# Reading the interface of a minibinder against a DUF6883 domain

The binder covers a two-part surface on its target, a DUF6883 domain-containing protein from Solirubrobacterales. One part is an aspartate-bearing loop that leads into a helix with exposed lysines. The other is the C-terminal strand, with hydrophobic side chains and several arginines nearby. Nothing here comes from measurement: every structure and outcome is a computed prediction.

Target sequence: MSWPPIVGDRLPRAAEAFGITEKLVTYSLNIDHPDGGPKAKGFEQILGITLADVDHLAKTLCREVLDAVITNVRDNAPFGFVCGVRLPVTGLRERSDRVIVIQTAWHLEHADDRPRLVTAYISG

Starting minibinder, 80 residues: QEVNVSAEEAAEIIRKAESFLRSYGVDVDSSNSKYPYEYEIYDDADAADAAAGGGDADAIMISIEFDGREYLVRPRRLPQ

Computed backbone of the complex, before any changes:
């Protein structure tokens, strides 16, 4: 059991990550969200991924996070840590020839908790 | 909200962001003199999120790696 999470380790309990579809729907793919909209525009313009594609993106993140390595850790005291993980995502339709790294952030509130998706956006 | 980079480093980060966006067909307005952009740079996603509430909803945000660190770059449309 690793606590706190450490850069270079795999994301704890990645197979049980949760909150993905909900966060994508309400935030990261929500063009109308004041904070999430700029992230959603990146998915749309670069990868052709919109809210209509949420199930596809969620499935991709669930799959890719299994082997991902923590690239940064931010202390979120007293609520644990937020871990950054970089995931490859392939675009859709006219963008299907593109593979772009997506920066994702995952919250671990307590030791032994499942990671919860906090945000996702294009990495250049 | 302000990052700890030199003006020279900030210019390079912005240049990389513009190059990336243009390589994927995203119009970052440098060819549109009517709506020039200024760029906001953050070294923390939470700081970028806090600032986004006051910015242009049409802006796109990406991250750029520079000198082994991640920076969040957000073009913000300047008023005419």
């Amino acid at each position: 059991m690793s606590w706190p999470p450490i850069v270079g380790d795999r994301l704890p309990r990645a197979a049980e990550a949760f909150g993905i579809t909900e966060k994508l729907v309400t935030y990261s793919l929500n063009i109308d969200h004041p904070d999430g909209g700029p992230k959603a525009k990146g998915f749309e313009q670069i990868l052709g991924i919109t809210l209509a594609d949420v199930d596809h993106l969620a499935k991709t993140l669930c799959r890719e996070v299994l082997d991902a390595v923590i690239t940064n850790v931010r202390d979120n005291a007293p609520f644990g840590f937020v871990c950054g993980v970089r995931l490859p995502v392939t675009g859709l339709r006219e963008r299907s020839d593109r593979v772009i790294v997506i920066q994702t952030a995952w919250h671990l509130e307590h030791a032994d908790d499942r990671p919860r998706l906090v945000t996702a956006y294009i990495s250049g | 909200q302000e990052v700890n980079v030199s003006a020279e480093e900030a210019a390079e980060i912005i240049r990389k962001a513009e190059s990336f966006l243009r390589s994927y067909g995203v119009d970052v307005d440098s060819s549109n003199s009517k709506y020039p952009y200024e760029y906001e740079i953050y070294d923390d996603a939470d700081a970028a999120d806090a600032a986004a509430g006051g910015g242009d909803a049409d802006a796109i945000m990406i991250s750029i790696e520079f000198d082994g660190r991640e920076y969040l770059v957000r073009p913000r449309r300047l008023p005419q």

In the starting model, the binder's second strand pairs with the target's C-terminus through backbone hydrogen bonds from binder S63 to target I122 and G124. Binder F20 and Y24, on the first helix, cover a patch around target I46, I100 and I122. On the second helix, binder D46 and D49 form salt bridges with target R74 and K39, respectively.

Every swap is in the binder, and each mutant is built on and compared with the incumbent, the best design so far.

## The second helix and the loop after it

A45G removes a methyl group on the second helix that only grazes target Y121. The predicted interaction keeps about the strength of the incumbent's, and the swap is not kept. Glycine makes no lasting contact, so the methyl probably contributes little in this setting.

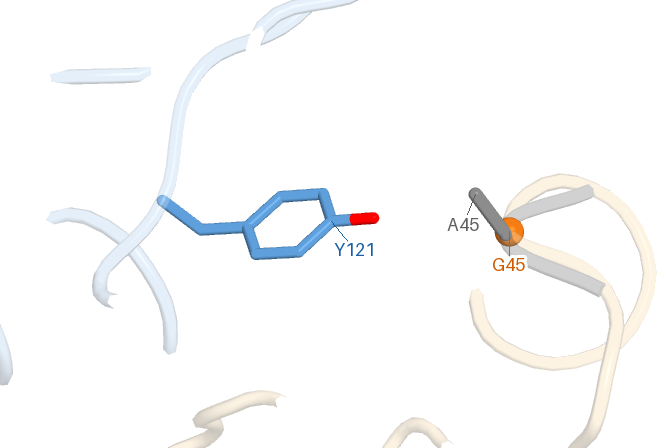
A45G beside target Y121, with the old side chain in gray, the new one in orange and target residues in blue. Here and below, any dashes link polar atoms that lie close in one sampled model; the discussion ignores those that don't recur across predictions.

D58Y replaces a loop aspartate that just brushes target K41. Predicted affinity is sharply reduced, and D58 stays. The mutant cannot be placed reliably on the target. Such a faint original contact does not explain the loss, though the loop may need aspartate for its shape or lack room for a ring.

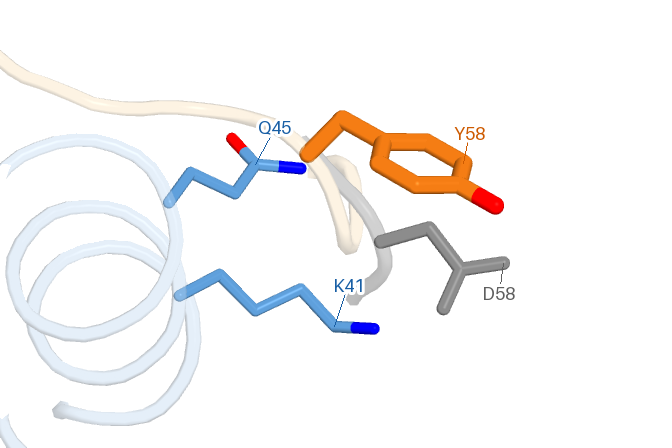
D58Y with target K41 and Q45.

A57K changes the neighboring loop residue, also in glancing contact with target K41. This form is predicted to perform better than the incumbent and takes its place. The lysine lightly touches target D32 as well as K41. A positive charge near that aspartate plausibly helps, since electrostatic attraction does not require tight packing.

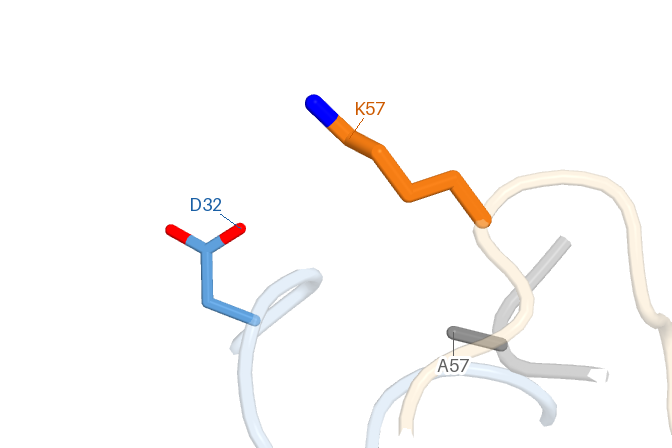
A57K with target D32.

## The paired strand, the first helix and the flanking loops

V26K, S63Q and R74Y come together. Binder V26, in a loop, skims target Q45 and I46. Binder S63 adds to its strand pairing by resting on target Y121 and hydrogen bonding to S123, while binder R74, on the third strand, leans on target P38. Predicted binding goes down, and none of the swaps is kept.

The new lysine hydrogen bonds to target Q45, and the tyrosine still meets P38. The glutamine retains the pairing and bonds to target Q103 and S123. Meanwhile, binder E70 loses target Q103 and Y121, and binder Y24 loses its backbone bond to target R98. The new bonds may come at the expense of existing ones, but no single swap can be blamed.

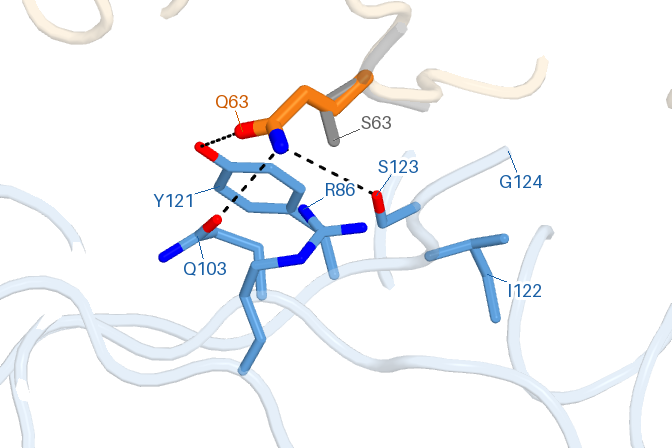
S63Q among target R86, Q103, Y121, I122, S123 and G124.

The next mutant combines Y24M, V26K and G55L. Binder Y24 lies against target I46, R98 and I100, with a backbone bond to R98. In the loops, binder V26 grazes target Q45 and I46, and binder G55 grazes target P34. Modeling suggests that the binder loses affinity, so the incumbent stands.

Methionine keeps the tyrosine's partners, lysine again bonds to target Q45, and leucine finds no steady partner. These contacts leave the loss unexplained. A flexible methionine may fill the patch less well than a ring, or the loop may prefer glycine. Both mutants containing V26K fare worse, but neither isolates it.

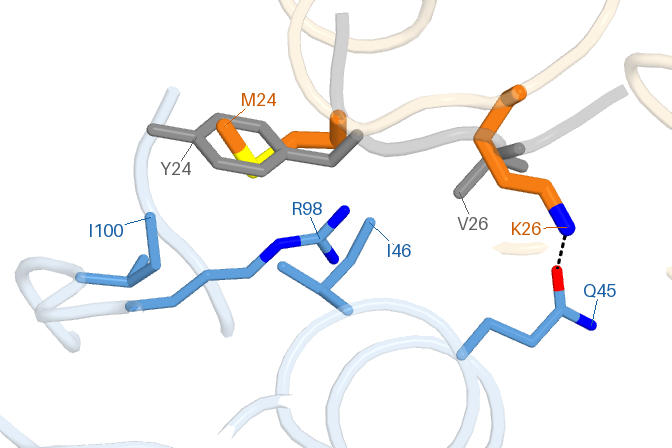
Y24M and V26K with target Q45, I46, R98 and I100.

K57E reverses the charge of the loop lysine that lightly touches target D32 and K41. The modeled complex suggests that this loosens binding, and K57 stays. The glutamate gains a backbone hydrogen bond to target K41, but it also puts a negative charge near target D32. Lysine outranks both alanine and glutamate here, which fits a preference for positive charge.

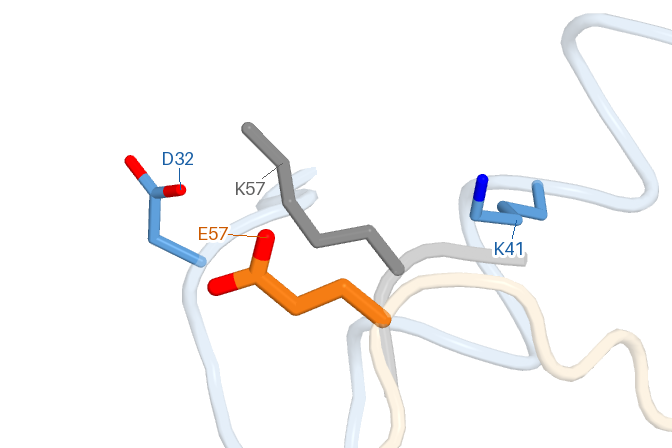
K57E with target D32 and K41.

## The strands and their surroundings

E70Y replaces a third-strand glutamate that rests against target Q103 and hydrogen bonds to Y121. The predicted interaction gains strength, and this mutant becomes the incumbent. The tyrosine switches partners, lying against target R86 and hydrogen bonding to it. An aromatic ring with a hydroxyl suits arginine's flat, bond-donating tip. That apparently outweighs the contacts lost between binder F20 and target I100, and between binder M61 and target Y121.

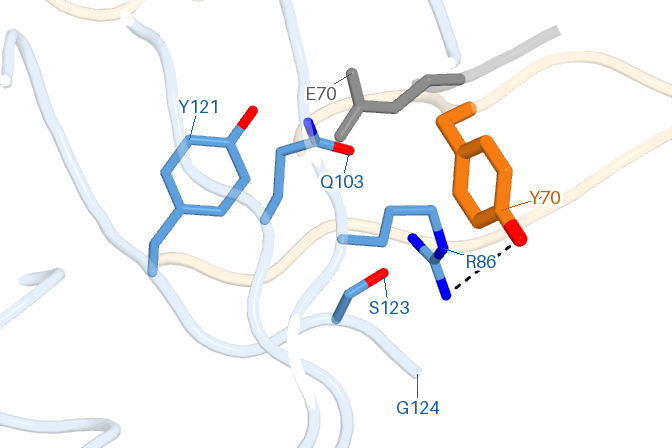
E70Y with target R86, Q103, Y121, S123 and G124.

S63R changes the serine that pairs with target I122 and G124 and bonds to S123. Computed affinity falls steeply, and the serine stays. No dependable bound arrangement emerges. A likely reason is that arginine is too bulky beside the paired strands, and its charge may also be unwelcome near target R86.

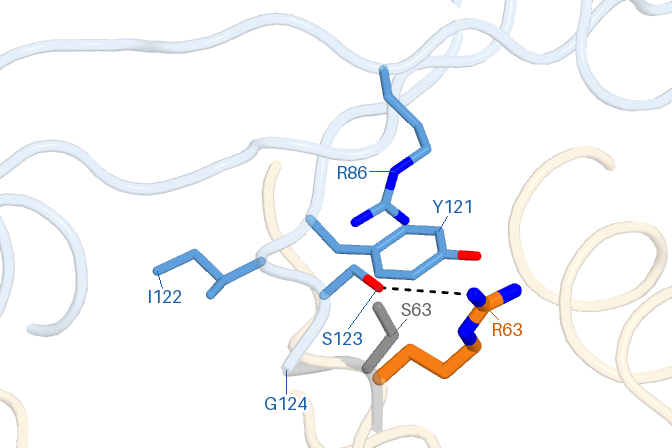
S63R with target R86, Y121, I122, S123 and G124.

F20L, I60T and I62Q alter three hydrophobic residues. Binder F20 sits against target I122 and G124, loop residue I60 against target K41, and second-strand I62 against target I122. This form is predicted to perform far worse than the incumbent and is dropped. Its placement is too uncertain to read contacts from. Shrinking one partner of target I122 while making another polar could undo that hydrophobic cluster, though the three effects cannot be separated.

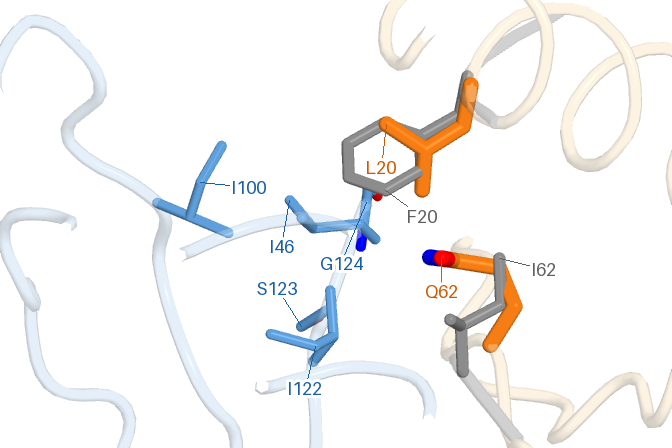
F20L and I62Q, laid onto the earlier design's pose, with target I46, I100, I122, S123 and G124.

D56T replaces a loop aspartate that has no steady contact with the target. Predicted binding goes up, and the swap is carried forward. Threonine only brushes target P34 and P38, but the packing shifts elsewhere. Binder D46, I60 and M61 settle against target R74, Q45 and Y121, respectively, while binder A59 leaves target P38. The benefit may be indirect, through a better-seated loop or less negative charge near the target's acidic loop.

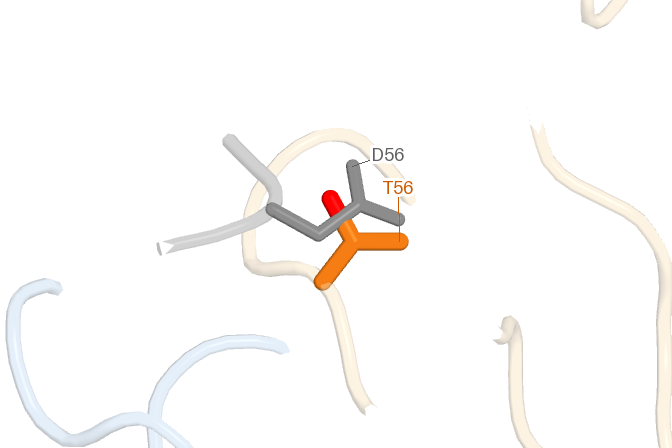
D56T, with no target residue close enough to be drawn.

D44Q, S63I and Y70E are made together. Binder D44, in a loop, has no regular partner, S63 bonds to the target's C-terminus, and Y70 engages target R86. Modeling suggests a large loss of affinity, leaving the incumbent in place. There is no trustworthy complex to inspect. Giving up the tyrosine probably costs something, and a branched isoleucine may crowd the paired strands, but their shares are unknown.

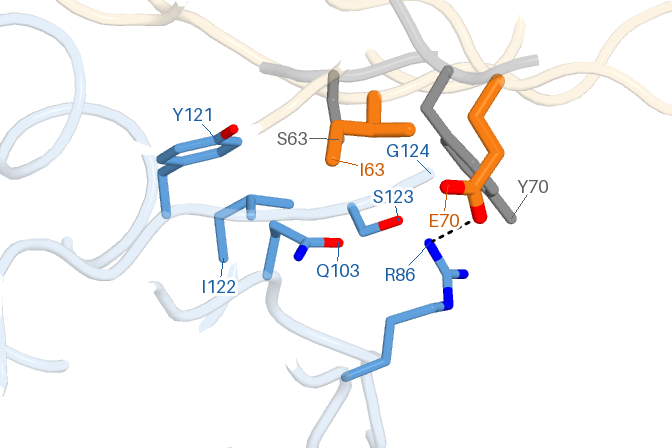
S63I and Y70E with target R86, Q103, Y121, I122, S123 and G124.

## Around target Y121 and the lysine-bearing helix

L72I reshapes a third-strand side chain that rests on target Y121. The modeled complex suggests essentially no change in binding, so the swap is not adopted. Isoleucine meets the same ring, and either isomer seems adequate. Elsewhere, binder A45 closes onto target Y121, and binder D49 presses against the like-charged target D35. Binder K57 loses a salt bridge that it makes with target D32 in the incumbent, and binder P75 leaves target P38.

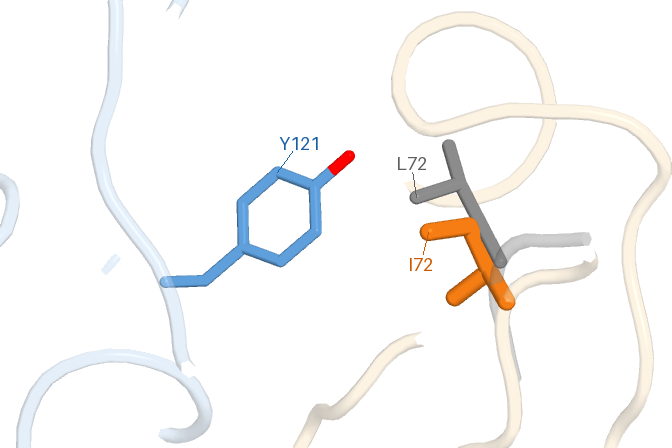
L72I beside target Y121.

Next come K57D, M61A and I62F. Binder K57 forms that salt bridge and touches target G37. Binder M61, just before the second strand, lies against target P38, K39 and Y121 and shares a backbone bond with P38. Binder I62 contacts target I122. The predicted interaction loses a great deal of strength, and all three swaps are discarded.

Aspartate trades the salt bridge for a backbone bond to target K41. Alanine keeps its contacts with target P38 but no longer reaches K39 or Y121, while phenylalanine still meets I122. The charge reversal echoes K57E, and the missing methionine probably leaves a gap, so several effects may add up.

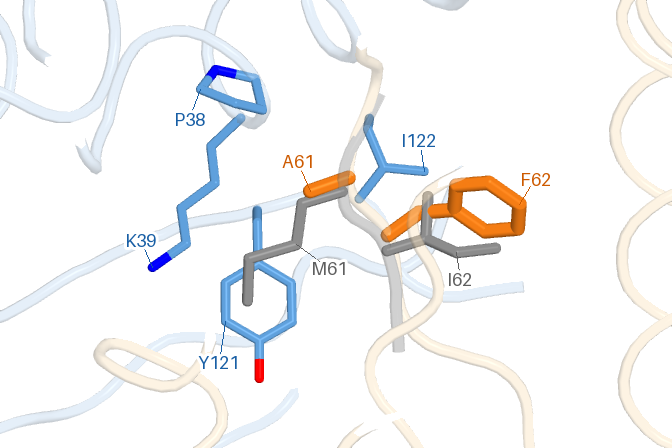
M61A and I62F with target P38, K39, Y121 and I122.

Another mutant combines G54P, I60L and L72I. Binder G54, in the loop, has no steady target contact, I60 lies along target K41, G42 and Q45, and L72 rests on target Y121. Predicted affinity is improved, and all three swaps enter the incumbent.

Proline makes no lasting contact, and the other two positions keep their partners. Binder F20 regains target I100, alongside most of the shifts seen with L72I alone, including loss of the K57 salt bridge. Since L72I is neutral by itself, the gain may come from proline stiffening the loop, leucine fitting the target helix better, or the combination.

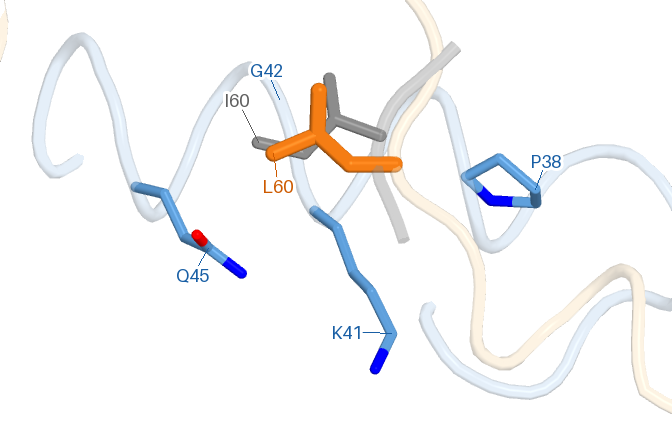
I60L with target P38, K41, G42 and Q45.

L60I, Y70E and I72L restore three starting residues. Beforehand, binder L60 covers target K41, G42 and Q45, Y70 engages target R86, and I72 touches target Y121. This form is predicted to perform far worse than the incumbent and is set aside.

Isoleucine at position 60 loses target Q45, and glutamate returns to target Q103 and Y121. Leucine at 72 stays on target Y121, which gains contact with binder S63 and loses binder A45. The earlier E70Y result makes the missing R86 interaction a likely contributor, though position 60 may matter too.

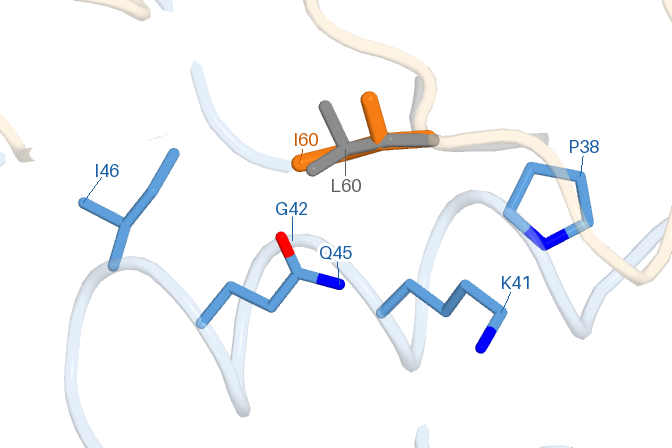
L60I with target P38, K41, G42, Q45 and I46.

D49T replaces a second-helix aspartate that hydrogen bonds to target Y27 and forms a salt bridge with K39, while sitting against the like-charged target D35. Predicted binding goes down sharply, and D49 stays. Threonine retains only the contact with target D35. Binder L60 also loses target K41, and binder R74 loses target P38. The aspartate's polar bonds appear to be worth much more than any relief from repulsion.

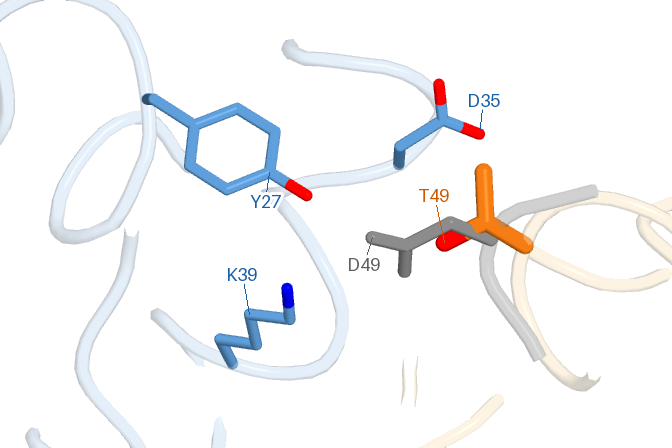
D49T with target Y27, D35 and K39.

## The whole interface

The best design overall carries G54P, D56T, A57K, I60L, E70Y and L72I. It is predicted to bind far better than the starting design, and its interface is modeled with confidence.

Final sequence: QEVNVSAEEAAEIIRKAESFLRSYGVDVDSSNSKYPYEYEIYDDADAADAAAGPGTKDALMISIEFDGRYYIVRPRRLPQ

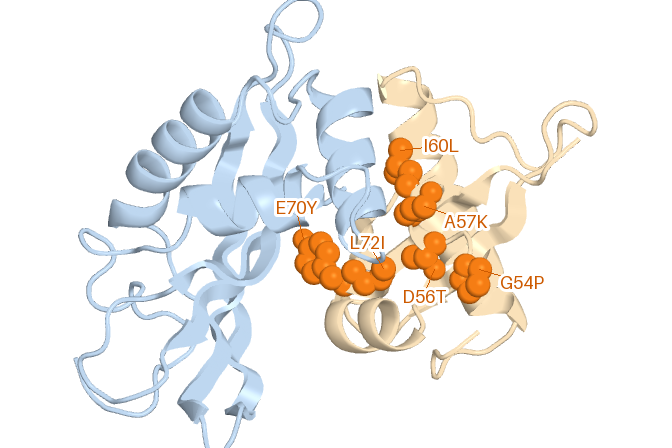
The final complex, with the target in pale blue, the binder in pale orange and the side chains that differ from the start as orange spheres.

The predictions favor a binder that pairs with the target's C-terminus and keeps a small serine at position 63. They also favor tyrosine at 70 against target R86, and aspartate at 49 to engage target Y27 and K39. Binder D46 keeps its salt bridge with target R74, although no swap tests it.

Around those bonds, the favored design places aromatic F20 and Y24 and aliphatic I62 over the target's isoleucine patch. Binder M61 reaches target P38, K39 and Y121, and binder L60 follows the target helix. The evidence for these hydrophobic choices comes from combined swaps, while position 72 accepts either leucine or isoleucine.

In the binder's loop, the predictions favor threonine at 56, lysine at 57 and aspartate at 58, with proline at 54 a possible help. They argue against an acid at 57, tyrosine at 58, bulk at 63, removing the carboxylate at 49, and making the hydrophobic contacts smaller or more polar.